User: The target is a response regulator transcription factor from Actinomycetes, possibly just one domain of it.

Target sequence: MINSALAGHDDVSQWKKRLVNVSLLSSREREVFLLLGNGSANREIAKRLSLSERTVKAHLTRIMIKLEVESRLQAGLVSCVYQLDARSSIPG

Starting binder: SIIDEAIALGILFEKAEKLVEEIEEGKGKDELSEEAKKKAKILAKQTKEFQKNPGKDPKTLRNILNQLQEFTDAAEKKLKQ

Folding the sequences together gives this model.
Amino acid sequence: MINSALAGHDDVSQWKKRLVNVSLLSSREREVFLLLGNGSANREIAKRLSLSERTVKAHLTRIMIKLEVESRLQAGLVSCVYQLDARSSIPG
Amino acid sequence: SIIDEAIALGILFEKAEKLVEEIEEGKGKDELSEEAKKKAKILAKQTKEFQKNPGKDPKTLRNILNQLQEFTDAAEKKLKQ
């Protein structure tokens, strides 16, 4: 019943290309990216990484460019899927 | 699978975000624009809660997906009118 409401294979393939682009993130961008995927707000990310919110926003902008997404929510969803995919690759 | 559903959520949210932008660009502060923004914010908030614990409740993810699909279908239909 949910199949017809979900995206087709081509849409899935296009979206998944963003996961490949995670390798383009710098070390600092990767730290921000992973916290986005946990649902953390910019203020919380800033506190955890000892950065200003302005700096977190700058990293977010670069993450969005590299992942080819247009919103913070999308960057967080890519991160969420990325982390779920890593767990799925380690069966048991 | 939860991965497949999470990807579907990403795709549907991207579509919903674009539809809200189109509504805002065309109408500004009209009734449709405000209702669409309100719904999109509610769904975005639910999605952030999912991200905090993706495995907690699979019905939560499916409920978000169903609401997003319903929202995007309704928005597309009205934009084409």

Model: All structures and binding outcomes here are computed predictions, not measurements.

User: I'm thinking about valine in place of Glu14 for the binder. Worth it?

Model: Probably not; predicted binding falls sharply. Glu14, on the first helix, forms a salt bridge with target Arg18. Valine rests against target Gln74 but cannot pair with a charge. Binder Gly10 also loses its backbone hydrogen bond to Gln74, so the bridge may help seat this helix.

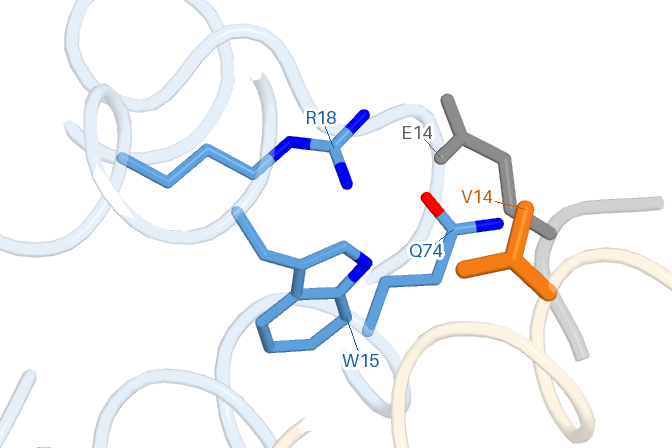
Valine in place of Glu14 near target Trp15, Arg18 and Gln74, with the old side chain gray, the new orange and target residues blue. Each close-up shows one of several predicted models, with close polar atoms joined by dashes; the text follows the consensus of the predictions, so the two can differ.

User: With threonines in place of Gln51 and Lys52, does the binder hold on any differently?

Model: Yes, its predicted hold is far weaker, with no reliable bound arrangement. On the second helix, Gln51 hydrogen-bonds to the target's Gly76 backbone and touches Cys80, while Lys52 grazes target Asn38 and Gly39. Threonine may be too short or too poor a helix former, but either change could be responsible.

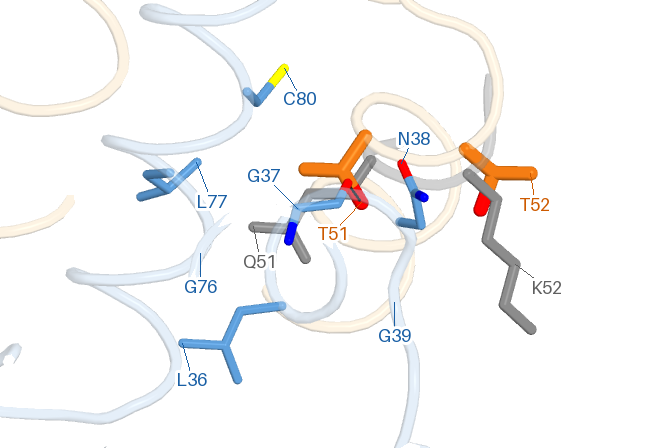
Threonines in place of Gln51 and Lys52, with target Asn38, Gly39, Gly76 and Cys80.

User: How would binding shift with methionine in place of Ile7?

Model: It would likely weaken. Ile7, on the first helix, nestles against target Val12, Trp15, Lys16 and Val81. Methionine keeps only Trp15, and binder Ile11 loses target Val12. The compact, branched side chain seems to fit better than a flexible one.

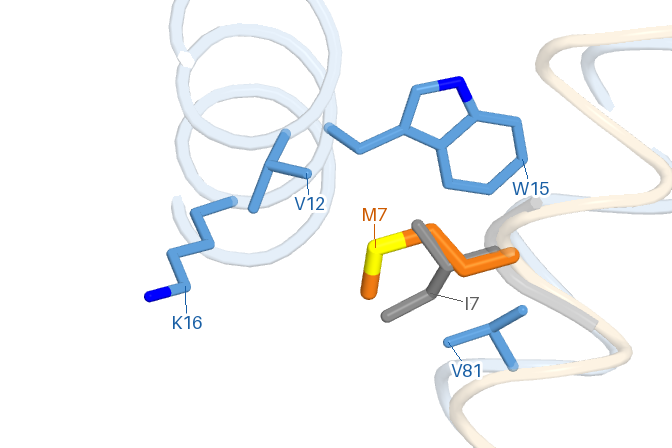
Methionine in place of Ile7, with target Val12, Trp15, Lys16 and Val81.

User: How is the thermodynamic favourability of binding affected by arginine in place of Ala6?

Model: It is predicted to drop steeply, and the binder's placement becomes uncertain. Ala6, on the first helix, only brushes target Val81 and Leu84. A long, charged side chain may not fit beside that nonpolar surface.

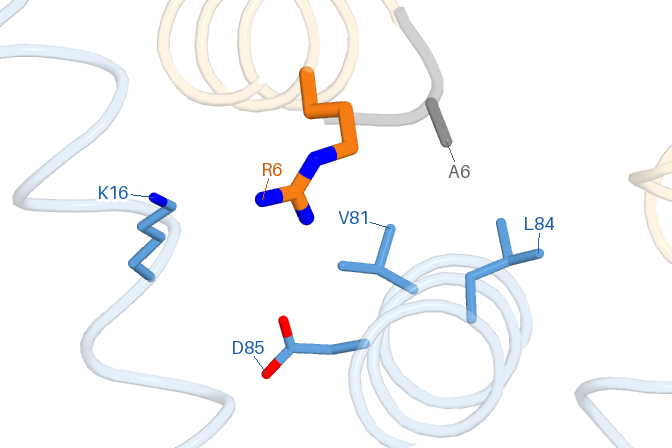
Arginine in place of Ala6, laid onto the earlier pose, with target Val81 and Leu84.

User: Are valine in place of Ile3 and glutamate in place of Ala8 worth trying?

Model: Probably, yes. A gain in binding is predicted, and this variant becomes the running best. On the first helix, Val3 keeps isoleucine's contact with target Leu84 and adds Asp85, while Glu8 gives up alanine's contact with target Leu6. Binder Glu21 is also no longer close to the like-charged target Glu70. Neither change can be credited alone.

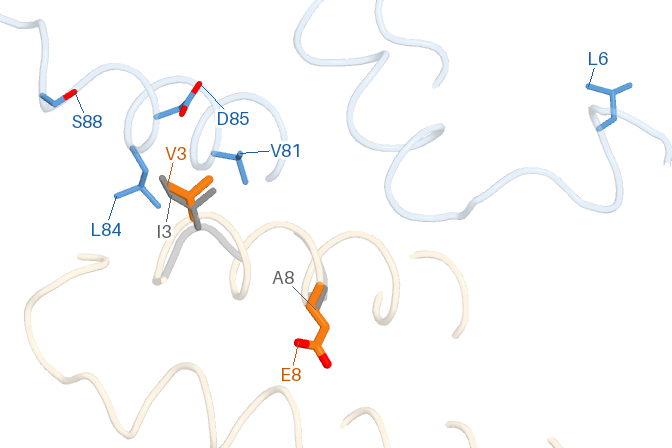
Valine in place of Ile3 and glutamate in place of Ala8, with target Leu6, Leu84 and Asp85.

User: If we swap in glutamate in place of Lys48, does the hold change?

Model: Not really; predicted binding is about the same, so lysine stays. On the second helix, Lys48 sits near target Arg72, positive beside positive. Glutamate removes that pairing but only skims Arg72 and Gly39, suggesting the repulsion costs little.

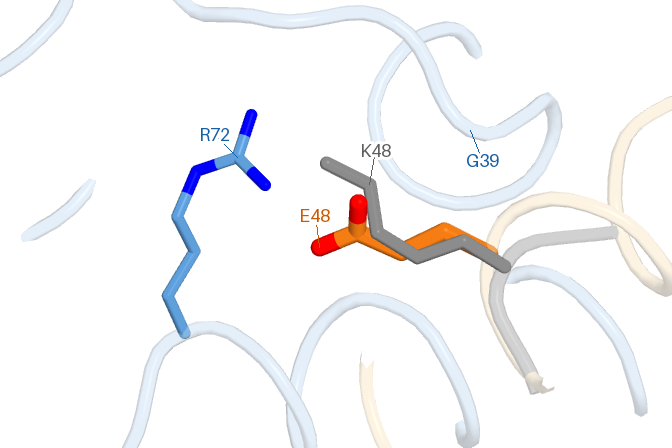
Glutamate in place of Lys48, with target Gly39 and Arg72.

User: How would binding shift with histidine in place of Ile11?

Model: It would likely weaken a great deal. Ile11, on the first helix, lies against target Asp11, Val12 and Trp15. The more polar histidine keeps only Asp11, apparently a poor match for the greasy pair. The binder's Gly10 hydrogen bond to target Gln74 goes too.

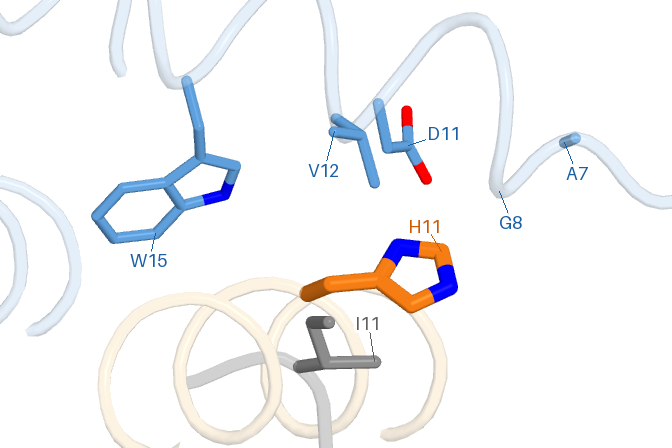
Histidine in place of Ile11, with target Asp11, Val12 and Trp15.

User: What does methionine in place of Gln51 do to the favourability of binding?

Model: It goes up in the prediction, making this variant the running best. Methionine gives up the hydrogen bond to target Gly76 but lies against Gly76, Leu77 and Cys80, and binder Glu14 gains contact with target Gln74. A long, nonpolar side chain plausibly suits this patch better than an amide.

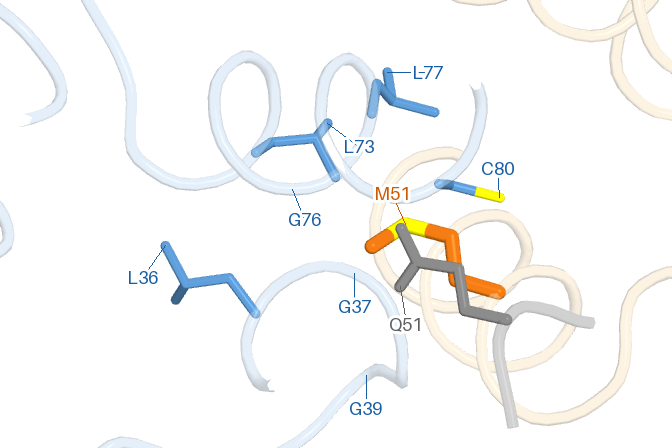
Methionine in place of Gln51, with target Gly76, Leu77 and Cys80.

User: I'm considering arginine in place of Lys52. Worth it?

Model: Not for binding; no real change is expected, so lysine stays. Where lysine grazes target Asn38 and Gly39, arginine forms a salt bridge with target Glu44. At the interface's edge, competition from water may cancel the benefit.

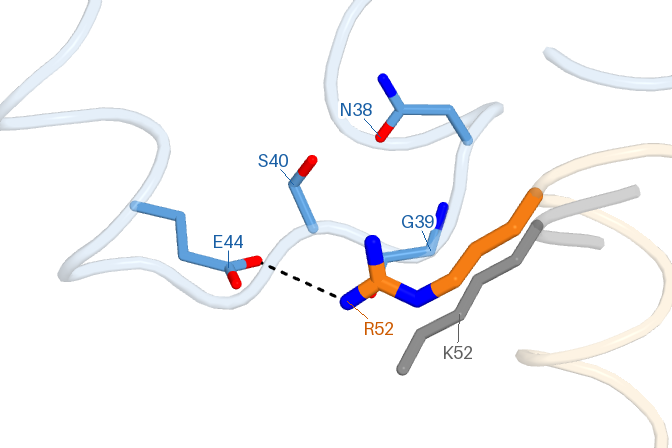
Arginine in place of Lys52, with target Asn38, Gly39 and Glu44.

User: With isoleucines in place of Ser33 and Lys78, does the binder hold differently?

Model: Not really; the prediction is much as before, and neither is kept. These positions, on the second and third helices, make no lasting target contact before or after.

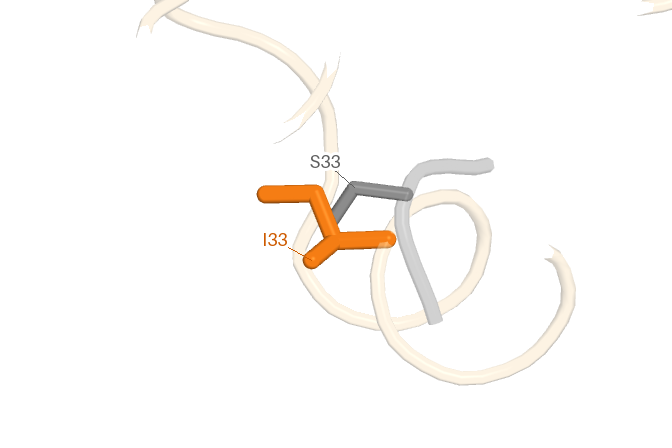
Isoleucine in place of Ser33, with no target residue close enough to draw.

User: How would binding shift with valine in place of Ile11 and proline in place of Asn66?

Model: It would probably weaken. Valine keeps target Asp11, Val12 and Trp15 and adds Ala7, while binder position 66 has no steady target contact either way, so the contacts don't explain the loss. Proline could disturb the third helix, but the two effects cannot be separated.

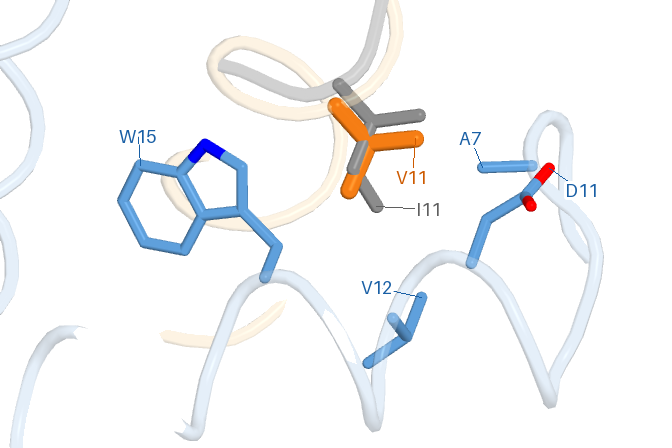
Valine in place of Ile11, with target Ala7, Asp11, Val12 and Trp15.

User: Now that the binder carries Met51, how does glutamate in place of Lys48 affect favourability?

Model: It is essentially unaffected in the prediction, and lysine remains. Lys48 here leans on target Leu73. Glutamate trades that for a salt bridge with target Arg72, while binder Glu14 loses its contact with target Gln74. Gains and losses may balance.

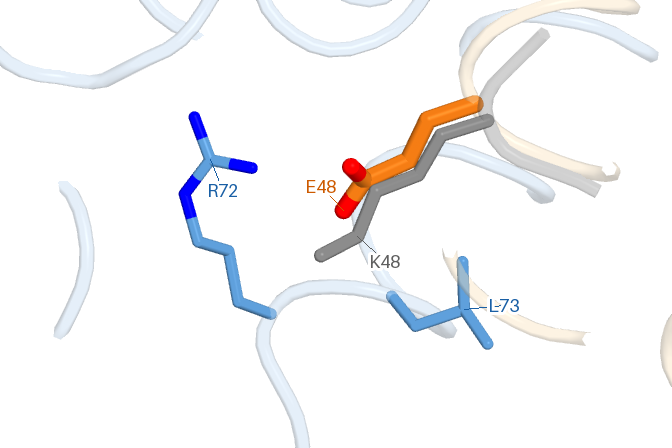
Glutamate in place of Lys48, with target Arg72 and Leu73.

User: Is lysine in place of Glu17 worth it, together with valine in place of Thr47?

Model: Probably not; binding is predicted to fall a long way. On the first helix, Glu17 hydrogen-bonds to target Ser71, which lysine hardly reaches. On the second, Thr47 touches target Leu73 and Leu77, and valine keeps only Leu77. Binder Gly10 also loses its bond to target Gln74. Either change could drive the fall.

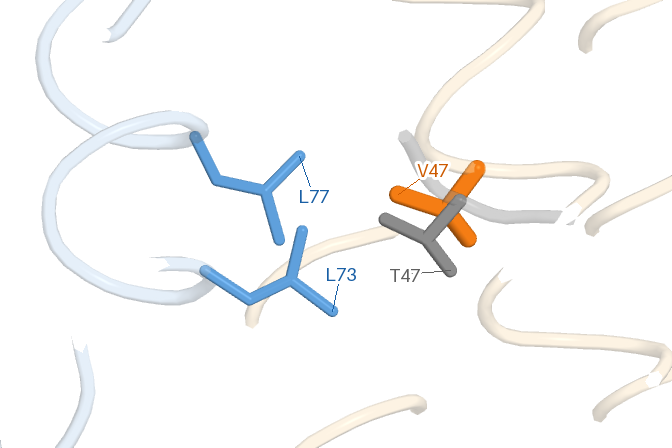
Valine in place of Thr47, with target Leu73 and Leu77.

User: If we swap in leucine in place of Ala44 and histidine in place of the binder's Glu70, does the hold change?

Model: Yes, the modelled binder shifts position and holds far less well. Ala44, on the second helix, lightly touches target Leu73; neither new residue makes steady contact. Binder Leu9, Gly10 and Glu17 lose target Leu77, Gln74 and Ser71, respectively. Leucine's bulk may force the shift, though histidine on the third helix cannot be excluded.

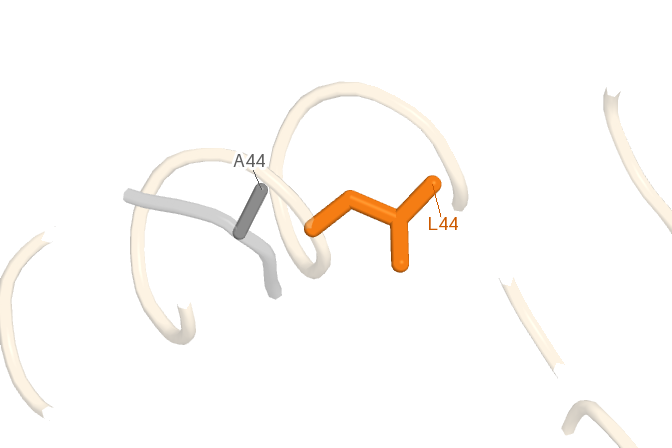
Leucine in place of Ala44, with the old binder laid onto the new pose and no target residue close enough to draw.

User: How would binding shift with isoleucine in place of Gly10 and glutamine in place of Met51?

Model: It would likely weaken greatly, with no dependable bound structure. Gly10 supplies the backbone bond to target Gln74, and Met51 covers target Gly76, Leu77 and Cys80. An otherwise identical binder with Gly10 and Gln51 is an earlier running best, which points to isoleucine. Its bulk probably blocks the backbone's close approach.

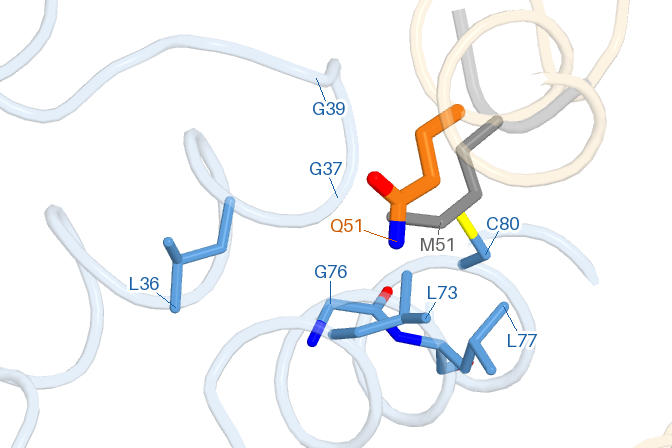
Glutamine in place of Met51, with target Gly76, Leu77 and Cys80.

User: How is favourability affected by leucine in place of Gln69 and tyrosine in place of the binder's Glu70?

Model: It is predicted to stay about level, so neither is kept. In the running best these third-helix residues have no stable target contact, and their replacements gain none.

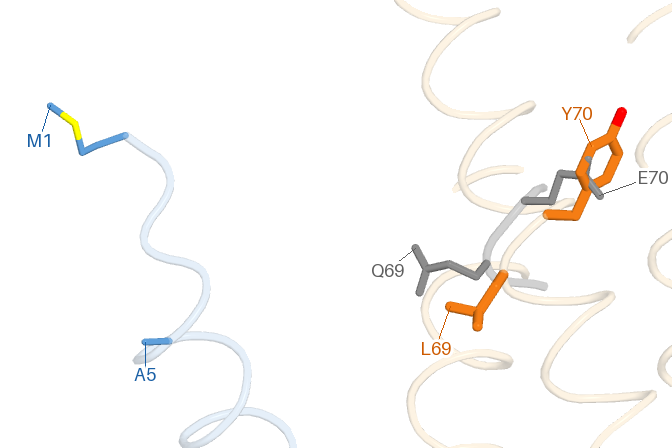
Leucine in place of Gln69 and tyrosine in place of Glu70, with target Met1 and Ala5.

User: Which design is best overall, and what does this target want?

Model: The best carries Val3, Glu8 and Met51, and its predicted binding is far better than the starting binder's, with a confidently modelled interface.

Final binder: SIVDEAIELGILFEKAEKLVEEIEEGKGKDELSEEAKKKAKILAKQTKEFMKNPGKDPKTLRNILNQLQEFTDAAEKKLKQ

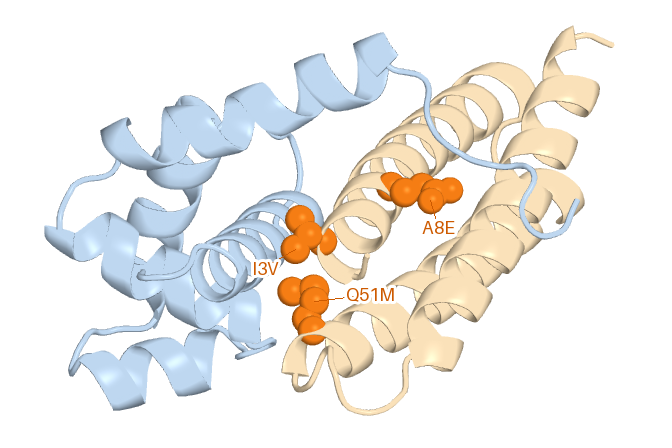
The final complex, with the target pale blue, the binder pale orange and side chains that differ from the start as orange spheres.

The predictions favor a closely seated first helix. Branched, nonpolar Ile7 and Ile11 cover the target's Trp15 and its neighbours, with Val3 against target Leu84. Glycine at binder position 10 appears to let the backbone reach target Gln74, a bond lost in several of the poorest variants. Glu14 pairs with target Arg18, and Glu17 hydrogen-bonds to target Ser71. On the second helix, Thr47 meets target Leu73 and Leu77, and the long, nonpolar Met51 is favored over Gly76, Leu77 and Cys80.

They argue against bulk at binder positions 6 and 10, and possibly 44, and against methionine at 7, histidine at 11 or losing the acid at 14. Extra salt bridges from 48 or 52, and greasier residues away from the interface, bring no predicted gain.